Student: The target is a DUF1905 domain-containing protein from Cytophagales, possibly just one domain of it: MESDQTDAVCFESVIGRYEGFRGHYIDVPEEAARHFSTPRHLRLLCSIEGGEEFHCALRPKGNGAFEISVGTPVRKAGKLRLGQKVAVSLRPDHSAYGRPMPEELAELLAIDEEGDRLFHAARPGTQRGILYYINNGRTVQTRIDRAILMIDRLKNKGFS

The starting design is an 84-residue minibinder: ESKLDRLLFELRDRLKDDPDFLAYASTGEPESLDEFMDEIEEIVDDTRDDDGKLDEDEFEYRFRMLMSRVGGGYAEEFLRRLRQ

Predicted starting complex, target first:
């Protein structure tokens, strides 16, 4: 439960949006970004205006600066508006998978040894994608169906 | 900037006036092109490794799932161009 304040970086930013394809973002000041440049800490936990932490990636902008995407669920939950000045807190994401493990998947893996091995052998991005998809199911039955589908996907992905 | 960014820009531009996308968006999920593109950005962020390299198999899988909501062959054309 206790957070290590030496592990977190706090700064002020503004909710922005690029013209074109990119969604909403916050800029990460160069000083704050340097905190994470060594070792590589591309996966972070972010809190905006004291809100619930969300998993995110530190994205380079190509000019030495960095940004973090602030997607629709986060903006709706925090009632964040374009142009709003916000207090931001970033810390390293030390979680096992970079997204929460849904109970339904955990239960499936506890009884499916092959599924468990395949999930844990999968690359981190595959793990995050599976967790994201399952967690977005709104009902227990949907999350169960999705967990089964994703593990079947791993078993059938030519792991021969 | 990157090939992925350029392709996503082109995709957005094609979808904004596409009758199939507009019909899909009228169902309220997503409520807008911007919200749809937010989902794609989430997929991109999730599928990058620590070095920023895209996990192509995972990206393709998730991208195909998302784009199947719209139809129109967008996913396969996009992915073909991405791999070139």
């Amino acid at each position: 439960m206790e957070s290590d304040q030496t592990d977190a970086v706090c700064f002020e930013s503004v909710i922005g949006r690029y013209e074109g394809f990119r969604g909403h973002y916050i800029d990460v000041p160069e000083e704050a970004a340097r905190h994470f440049s060594t070792p590589r800490h591309l996966r972070l936990l972010c809190s905006i205006e004291g809100g619930e932490e969300f998993h995110c990636a530190l994205r380079p902008k190509g000019n030495g600066a960095f940004e973090i995407s602030v997607g629709t669920p986060v903006r709706k939950a925090g009632k964040l508006r374009l142009g709003q000045k916000v207090a931001v807190s970033l810390r390293p994401d030390h979680s096992a998978y970079g997204r929460p493990m849904p109970e339904e998947l955990a239960e499936l893996l506890a009884i499916d040894e092959e599924g468990d091995r395949l999930f844990h052998a999968a690359r981190p991005g595959t793990q995050r994608g599976i967790l994201y998809y399952i967690n977005n199911g709104r009902t227990v039955q949907t999350r169960i169906d999705r967990a089964i589908l994703m593990i079947d996907r791993l078993k059938n992905k030519g792991f021969s | 900037e990157s090939k992925l960014d350029r392709l996503l820009f082109e995709l957005r531009d094609r979808l904004k006036d596409d009758p199939d996308f507009l019909a899909y968006a009228s169902t309220g999920e997503p409520e807008s092109l911007d919200e749809f593109m937010d989902e794609i950005e989430e997929i991109v962020d999730d599928t990058r490794d620590d070095d920023g390299k895209l996990d192509e198999d995972e990206f393709e899988y998730r991208f195909r799932m998302l784009m199947s909501r719209v139809g129109g062959g967008y996913a396969e054309e996009f992915l073909r161009r991405l791999r070139q």

How does it sit?

Tutor: Every structure and binding change here is a computed prediction rather than an observation. The binder's first helix covers target Gly20 and Phe21. Its acidic third helix pairs with target Arg43, Arg59 and Arg99, and its fourth lies against target Gly129, Tyr133 and Met150.

Student: What does the swap E31D do?

Tutor: Predicted binding is stronger, so Asp31 is kept. In a binder loop, Glu31 only grazes target Lys76, and the shorter aspartate has no lasting partner, so the contacts leave the gain unexplained.

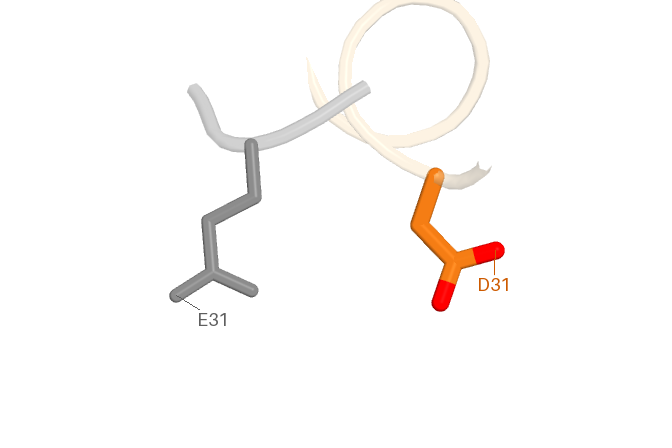
E31D, with the old binder overlaid on the new pose, the old side chain gray and the new orange; target residues, blue in close-ups, are too distant to appear. Here and below, any dashes link polar atoms that lie close in one sampled model; the discussion ignores those that don't recur across predictions.

Student: And D5E+D38E+Y61E?

Tutor: That comes out behind the best design so far in the prediction, and is dropped. Originally, binder Asp5 pairs with target Arg22, Asp38 hydrogen-bonds to target Thr72, and Tyr61 leans on target Arg153 and Phe159. The new design cannot be placed reliably, so its contacts and the swap responsible are uncertain.

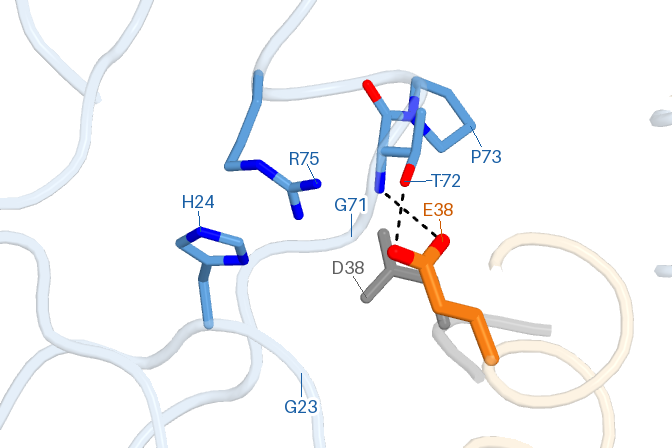
D38E, with target Gly71, Thr72 and Pro73.

Student: What about E39I+T47M?

Tutor: The modelled interface improves greatly, and both stay. In the binder's third helix, Ile39 skims target Tyr132 and Asn136 as the glutamate did, while Met47 just reaches target Gly125 and Gly129, where threonine had no regular contact. Nonpolar side chains may suit this surface, but such light contacts hardly explain so large a gain.

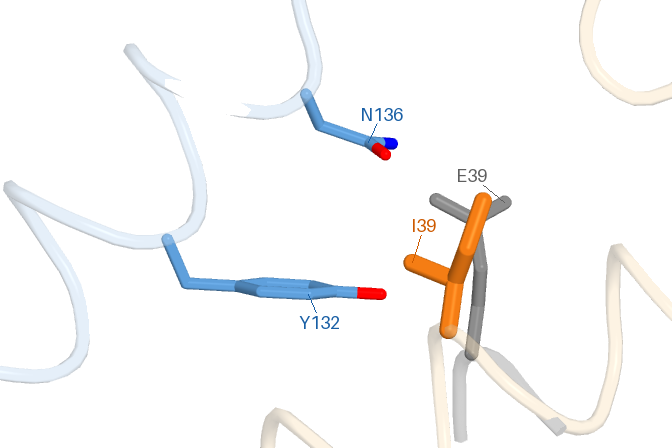
E39I, with target Tyr132 and Asn136.

Student: How does F9R+E41F+R69F fare?

Tutor: It is predicted to destabilize the complex severely, and is discarded. Binder Arg9 retains target Phe21 but loses Gly20. Binder Phe41 meets target Phe21 and Arg22, giving up glutamate's salt bridge to Arg59 and hydrogen bond to the Gly23 backbone. Binder Phe69 escapes arginine's repulsion by target Arg146 but finds no partner. The lost polar bonds may contribute.

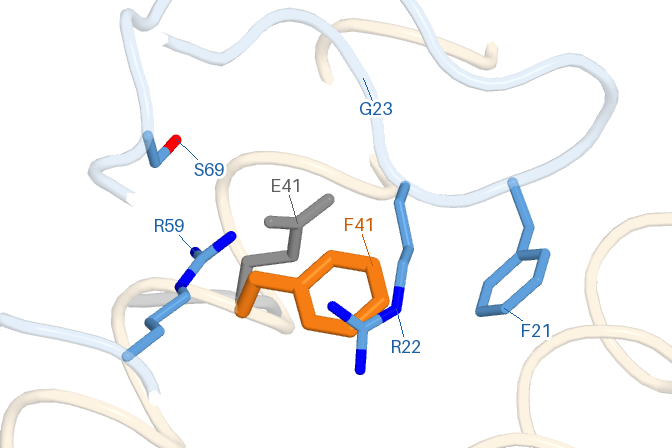
E41F, with target Phe21, Arg22, Gly23 and Arg59.

Student: What happens with F9R+R12K+D45F?

Tutor: Predicted binding is weaker, so none is kept. Binder Arg9 now loses target Phe21. Binder Lys12 hydrogen-bonds to the target's Gly20 backbone but, like the arginine before it, sits near positive target Arg17. Binder Phe45 rests against target Phe21, Arg22 and Arg59, sacrificing aspartate's salt bridge to Arg59. Removing an acid and adding a base probably suits this arginine-rich face poorly.

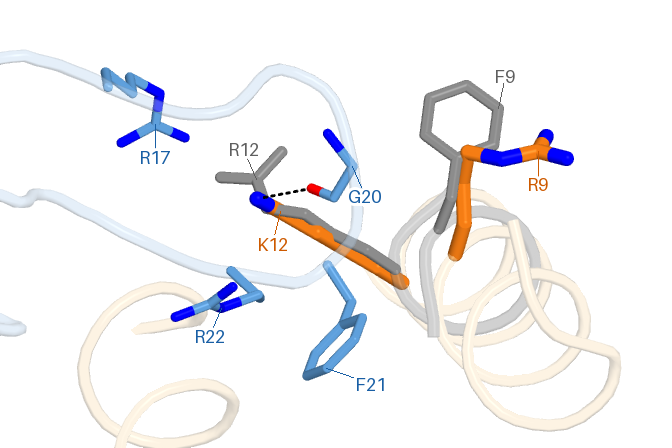
R12K and F9R, with target Arg17, Gly20 and Phe21.

Student: And E42R+R62M+R69K?

Tutor: This is predicted to boost binding, and all three carry forward. Binder Arg42 trades glutamate's salt bridge with target Arg99 for a hydrogen bond to Ser69, despite nearby Arg59. Binder Met62 loses arginine's hydrogen bond to target Gly129 but nestles against Gly129, Ile130, Tyr133 and Met150, a nonpolar patch that plausibly prefers it. Binder Lys69 no longer crowds target Arg146. Their individual shares cannot be separated here.

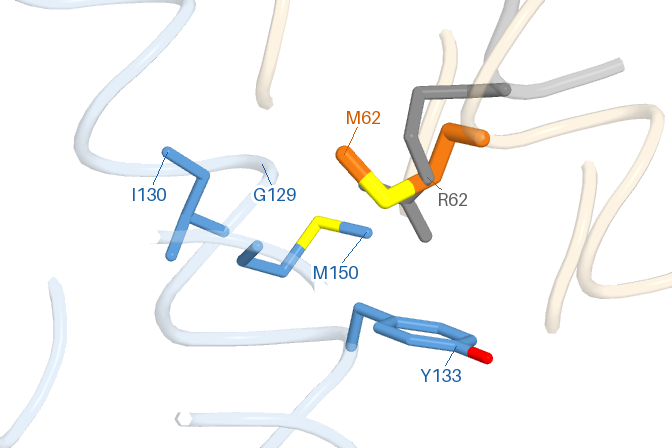
R62M, with target Gly129, Ile130, Tyr133 and Met150.

Student: What does M37F do?

Tutor: Predicted binding is essentially unchanged, so Met37 stays. Either side chain lies against target Phe21 from the binder's third helix, and the ring adds no new partner.

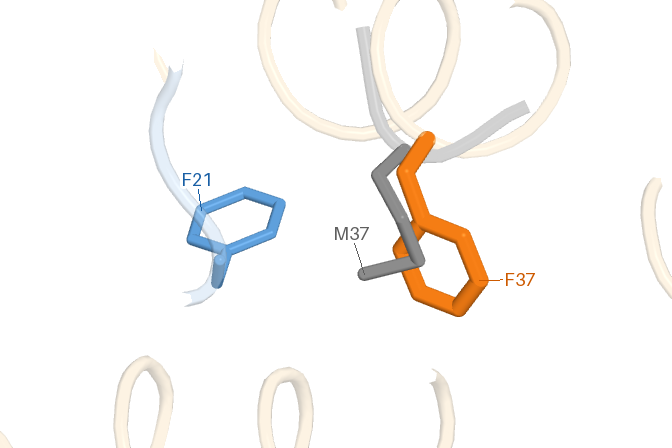
M37F, with target Phe21.

Student: What about M37F+D50P+Y61W?

Tutor: It comes out level in the prediction and is not adopted. Binder Phe37 still meets target Phe21, and Pro50, like aspartate, only brushes target Arg40 and His41. Binder Trp61 extends tyrosine's contacts with target Met150 and Arg153 to Thr126, Ile130, Leu154 and Lys157. Meanwhile binder Asp49 loses its bonds to target Gly125 and Arg128, perhaps offsetting that.

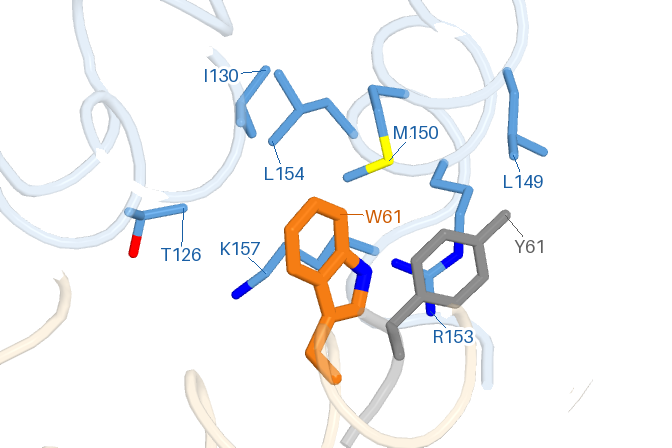
Y61W, with target Thr126, Ile130, Met150, Arg153, Leu154 and Lys157.

Student: And D31E+I40M+Y61W?

Tutor: The modelled interface improves, making this the best design so far. Binder Trp61 again spreads its larger ring widely and forms a backbone hydrogen bond with target Arg153. Binder Met40 takes over isoleucine's contact with target Phe21. The restored binder Glu31 reaches target Arg138, where aspartate had no partner, and nearby binder Glu29 gains a hydrogen bond to target Thr142. Since tryptophan also appears in a level design, it cannot take sole credit.

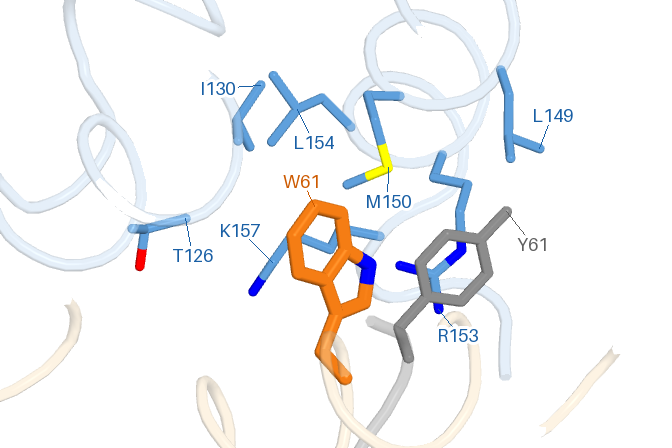
Y61W, with target Ile130, Met150, Arg153 and Leu154 among its neighbours.

Student: How about I39E+M47T+E58A?

Tutor: Predicted binding is much weaker, so the design is set aside. Reverting binder positions 39 and 47 loosens their contacts with target Asn136 and Gly125, respectively. In the binder's fourth helix, Ala58 touches target Thr126 and Phe159 but cannot replace glutamate's hydrogen bond to Thr126 or salt bridge to Lys157. Both the reversions and the lost acid could matter.

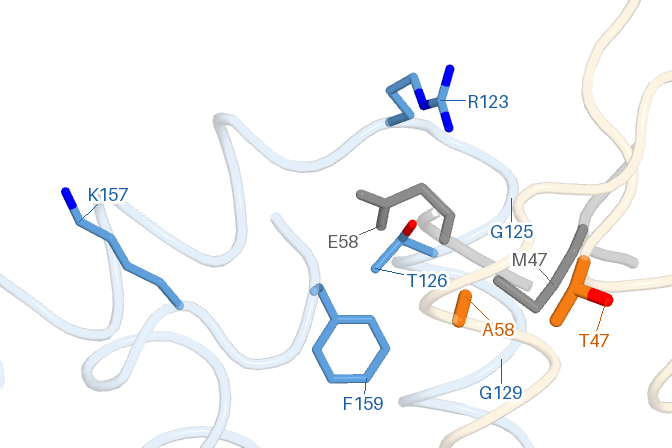
E58A and M47T, with target Gly125, Thr126, Lys157 and Phe159.

Student: What does R42G do?

Tutor: It is predicted to diminish binding sharply, so Arg42 remains. That binder arginine hydrogen-bonds to target Ser69 and lies along Tyr132; glycine loses the bond and scarcely reaches the ring. A long side chain seems useful here, though glycine may also weaken the binder's helix.

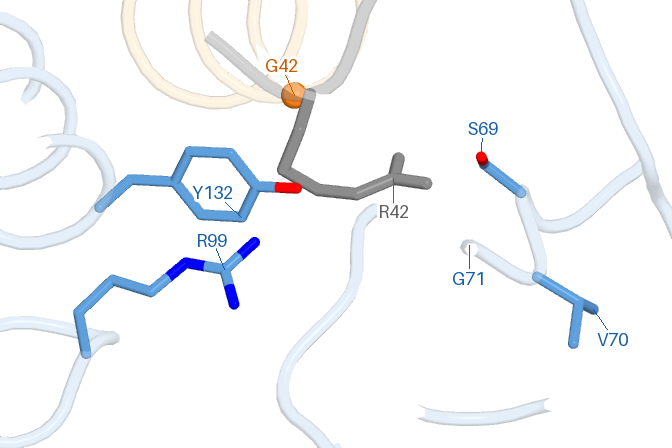
R42G, with target Ser69, Arg99 and Tyr132.

Student: And F9Y+D45L+D46E?

Tutor: The modelled interface deteriorates badly, and none is retained. Binder Tyr9 keeps target Gly20 but loses Phe21, and binder Leu45 forfeits the salt bridge to target Arg59. Binder Glu46 preserves aspartate's bridges to target Arg43 and Arg99, so the other two swaps look the likelier causes.

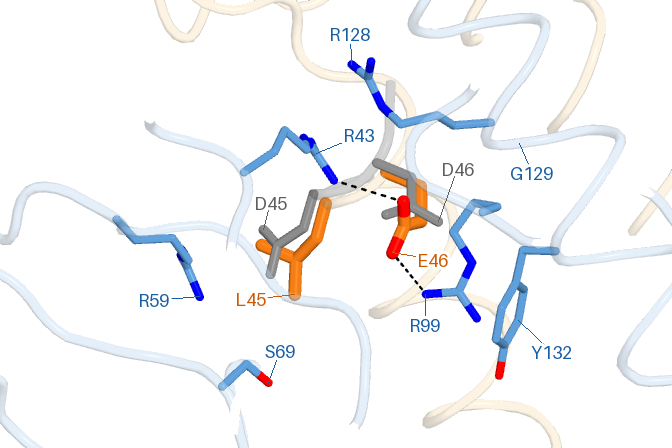
D46E and D45L, with target Arg43, Arg59, Arg99 and Arg128.

Student: What about D50E?

Tutor: The modelled interface holds steady, and Asp50 stays. From this binder loop, either acid only skirts target Arg40, and glutamate's extra length adds just a faint touch on target Leu42.

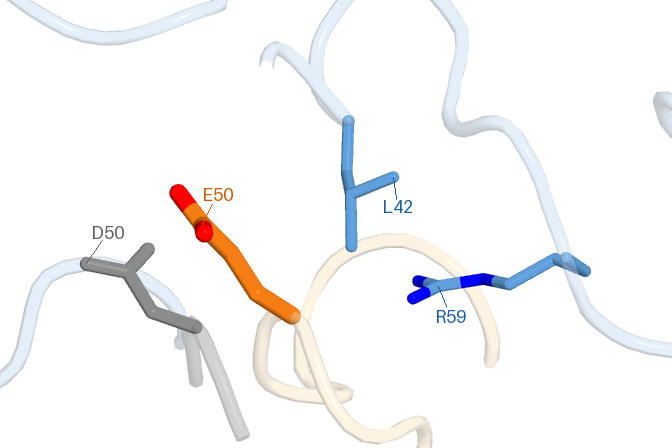
D50E, with target Leu42 and Arg59.

Student: How does F9Q+E29W+E35Q fare?

Tutor: It comes out far behind in the prediction and is dropped. Binder Gln9 keeps phenylalanine's partners and adds a hydrogen bond to the target's Phe21 backbone. But binder Trp29 merely leans on target Arg146, losing glutamate's salt bridge there and its hydrogen bonds to Thr142 and the Arg138 backbone. Binder Gln35 also surrenders a salt bridge to target Arg138. This basic patch probably needs acids.

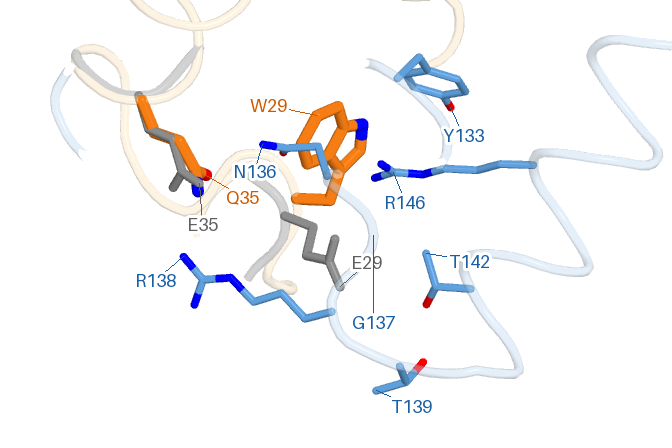
E29W and E35Q, with target Arg138, Thr142 and Arg146.

Student: And M62R?

Tutor: Predicted binding is far weaker, so Met62 is kept. Methionine fits against target Gly129, Ile130 and Met150, whereas arginine rests only on Tyr133 and the binder's pose shifts. As a lone swap, this suggests the patch favors a nonpolar side chain over a charged one.

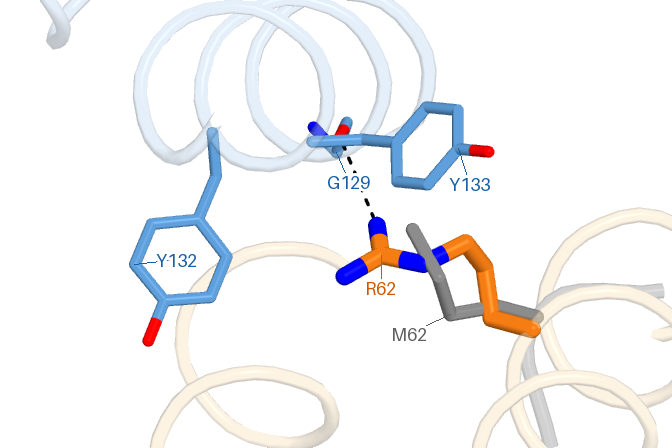
M62R, with the old binder overlaid on the new pose, beside target Gly129, Tyr132 and Tyr133.

Student: What happens with M37P?

Tutor: It is predicted to destabilize the complex greatly, and is not kept. Binder Pro37 still touches target Phe21 and adds Arg22, but the pose moves and binder Glu29 loses its bond to target Thr142. Since phenylalanine is tolerated here, proline's disruption of the helix is the likely cause.

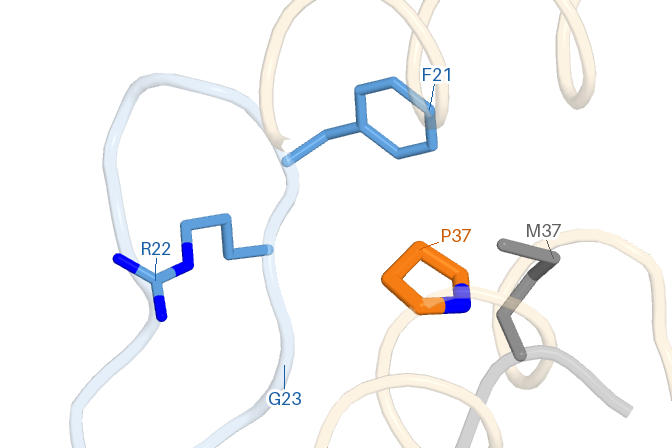
M37P, with the old binder overlaid on the new pose, beside target Phe21, Arg22 and Gly23.

Student: And L8F+E29L?

Tutor: The modelled interface deteriorates markedly, so neither is adopted. In the binder's first helix, Phe8 meets target Phe21 as leucine does. Binder Leu29 only grazes target Tyr133, Arg138 and Arg146, without glutamate's hydrogen bonds or salt bridge. That echoes tryptophan at this position, though neither swap appears alone.

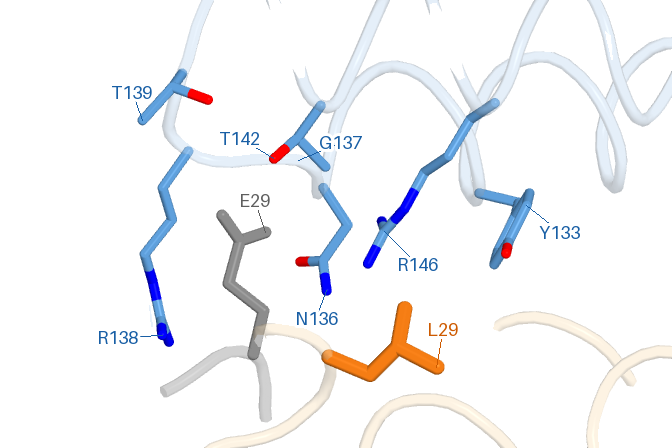
E29L, with target Tyr133, Arg138, Thr142 and Arg146.

Student: Which design is best overall?

Tutor: The one carrying E39I+I40M+E42R+T47M+Y61W+R62M+R69K, with position 31 back at glutamate. Its predicted binding is far stronger than the starting design's, and its interface is modelled with confidence.

Its sequence is: ESKLDRLLFELRDRLKDDPDFLAYASTGEPESLDEFMDIMERIVDDMRDDDGKLDEDEFEWMFRMLMSKVGGGYAEEFLRRLRQ

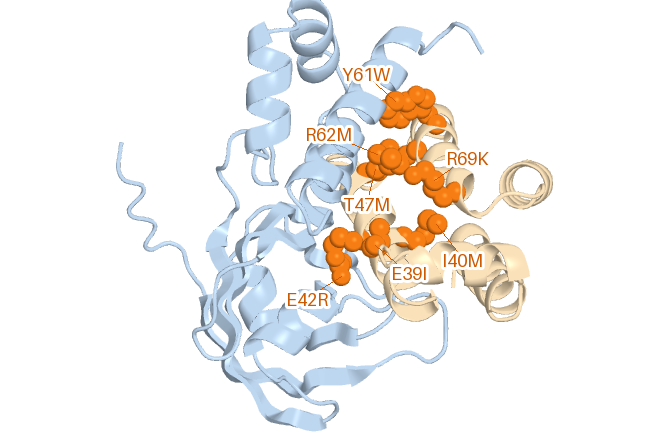
The final complex, with the target pale blue, the binder pale orange and side chains that differ from the start as orange spheres.

Student: So what does this target want from a binder?

Tutor: The predictions favor nonpolar contacts bordered by acids. Single swaps most clearly support binder Met62 against target Ile130 and Met150, and the long binder Arg42 against target Ser69 and Tyr132.

Grouped swaps support binder Ile39 and Met47, accommodate a large aromatic at 61, and suggest keeping Phe9 and Met40 around target Phe21. They also point to binder acids: Glu29 and Glu35 by target Arg146 and Arg138, Glu41 by Gly23, Asp45 by Arg59 and Glu58 by Lys157. Binder Asp46 pairs with target Arg43 and Arg99.

Binder position 37 accepts methionine or phenylalanine, and 50 either acid. The predictions disfavor proline at 37, glycine at 42, arginine at 62, and trading the anchoring acids for uncharged side chains.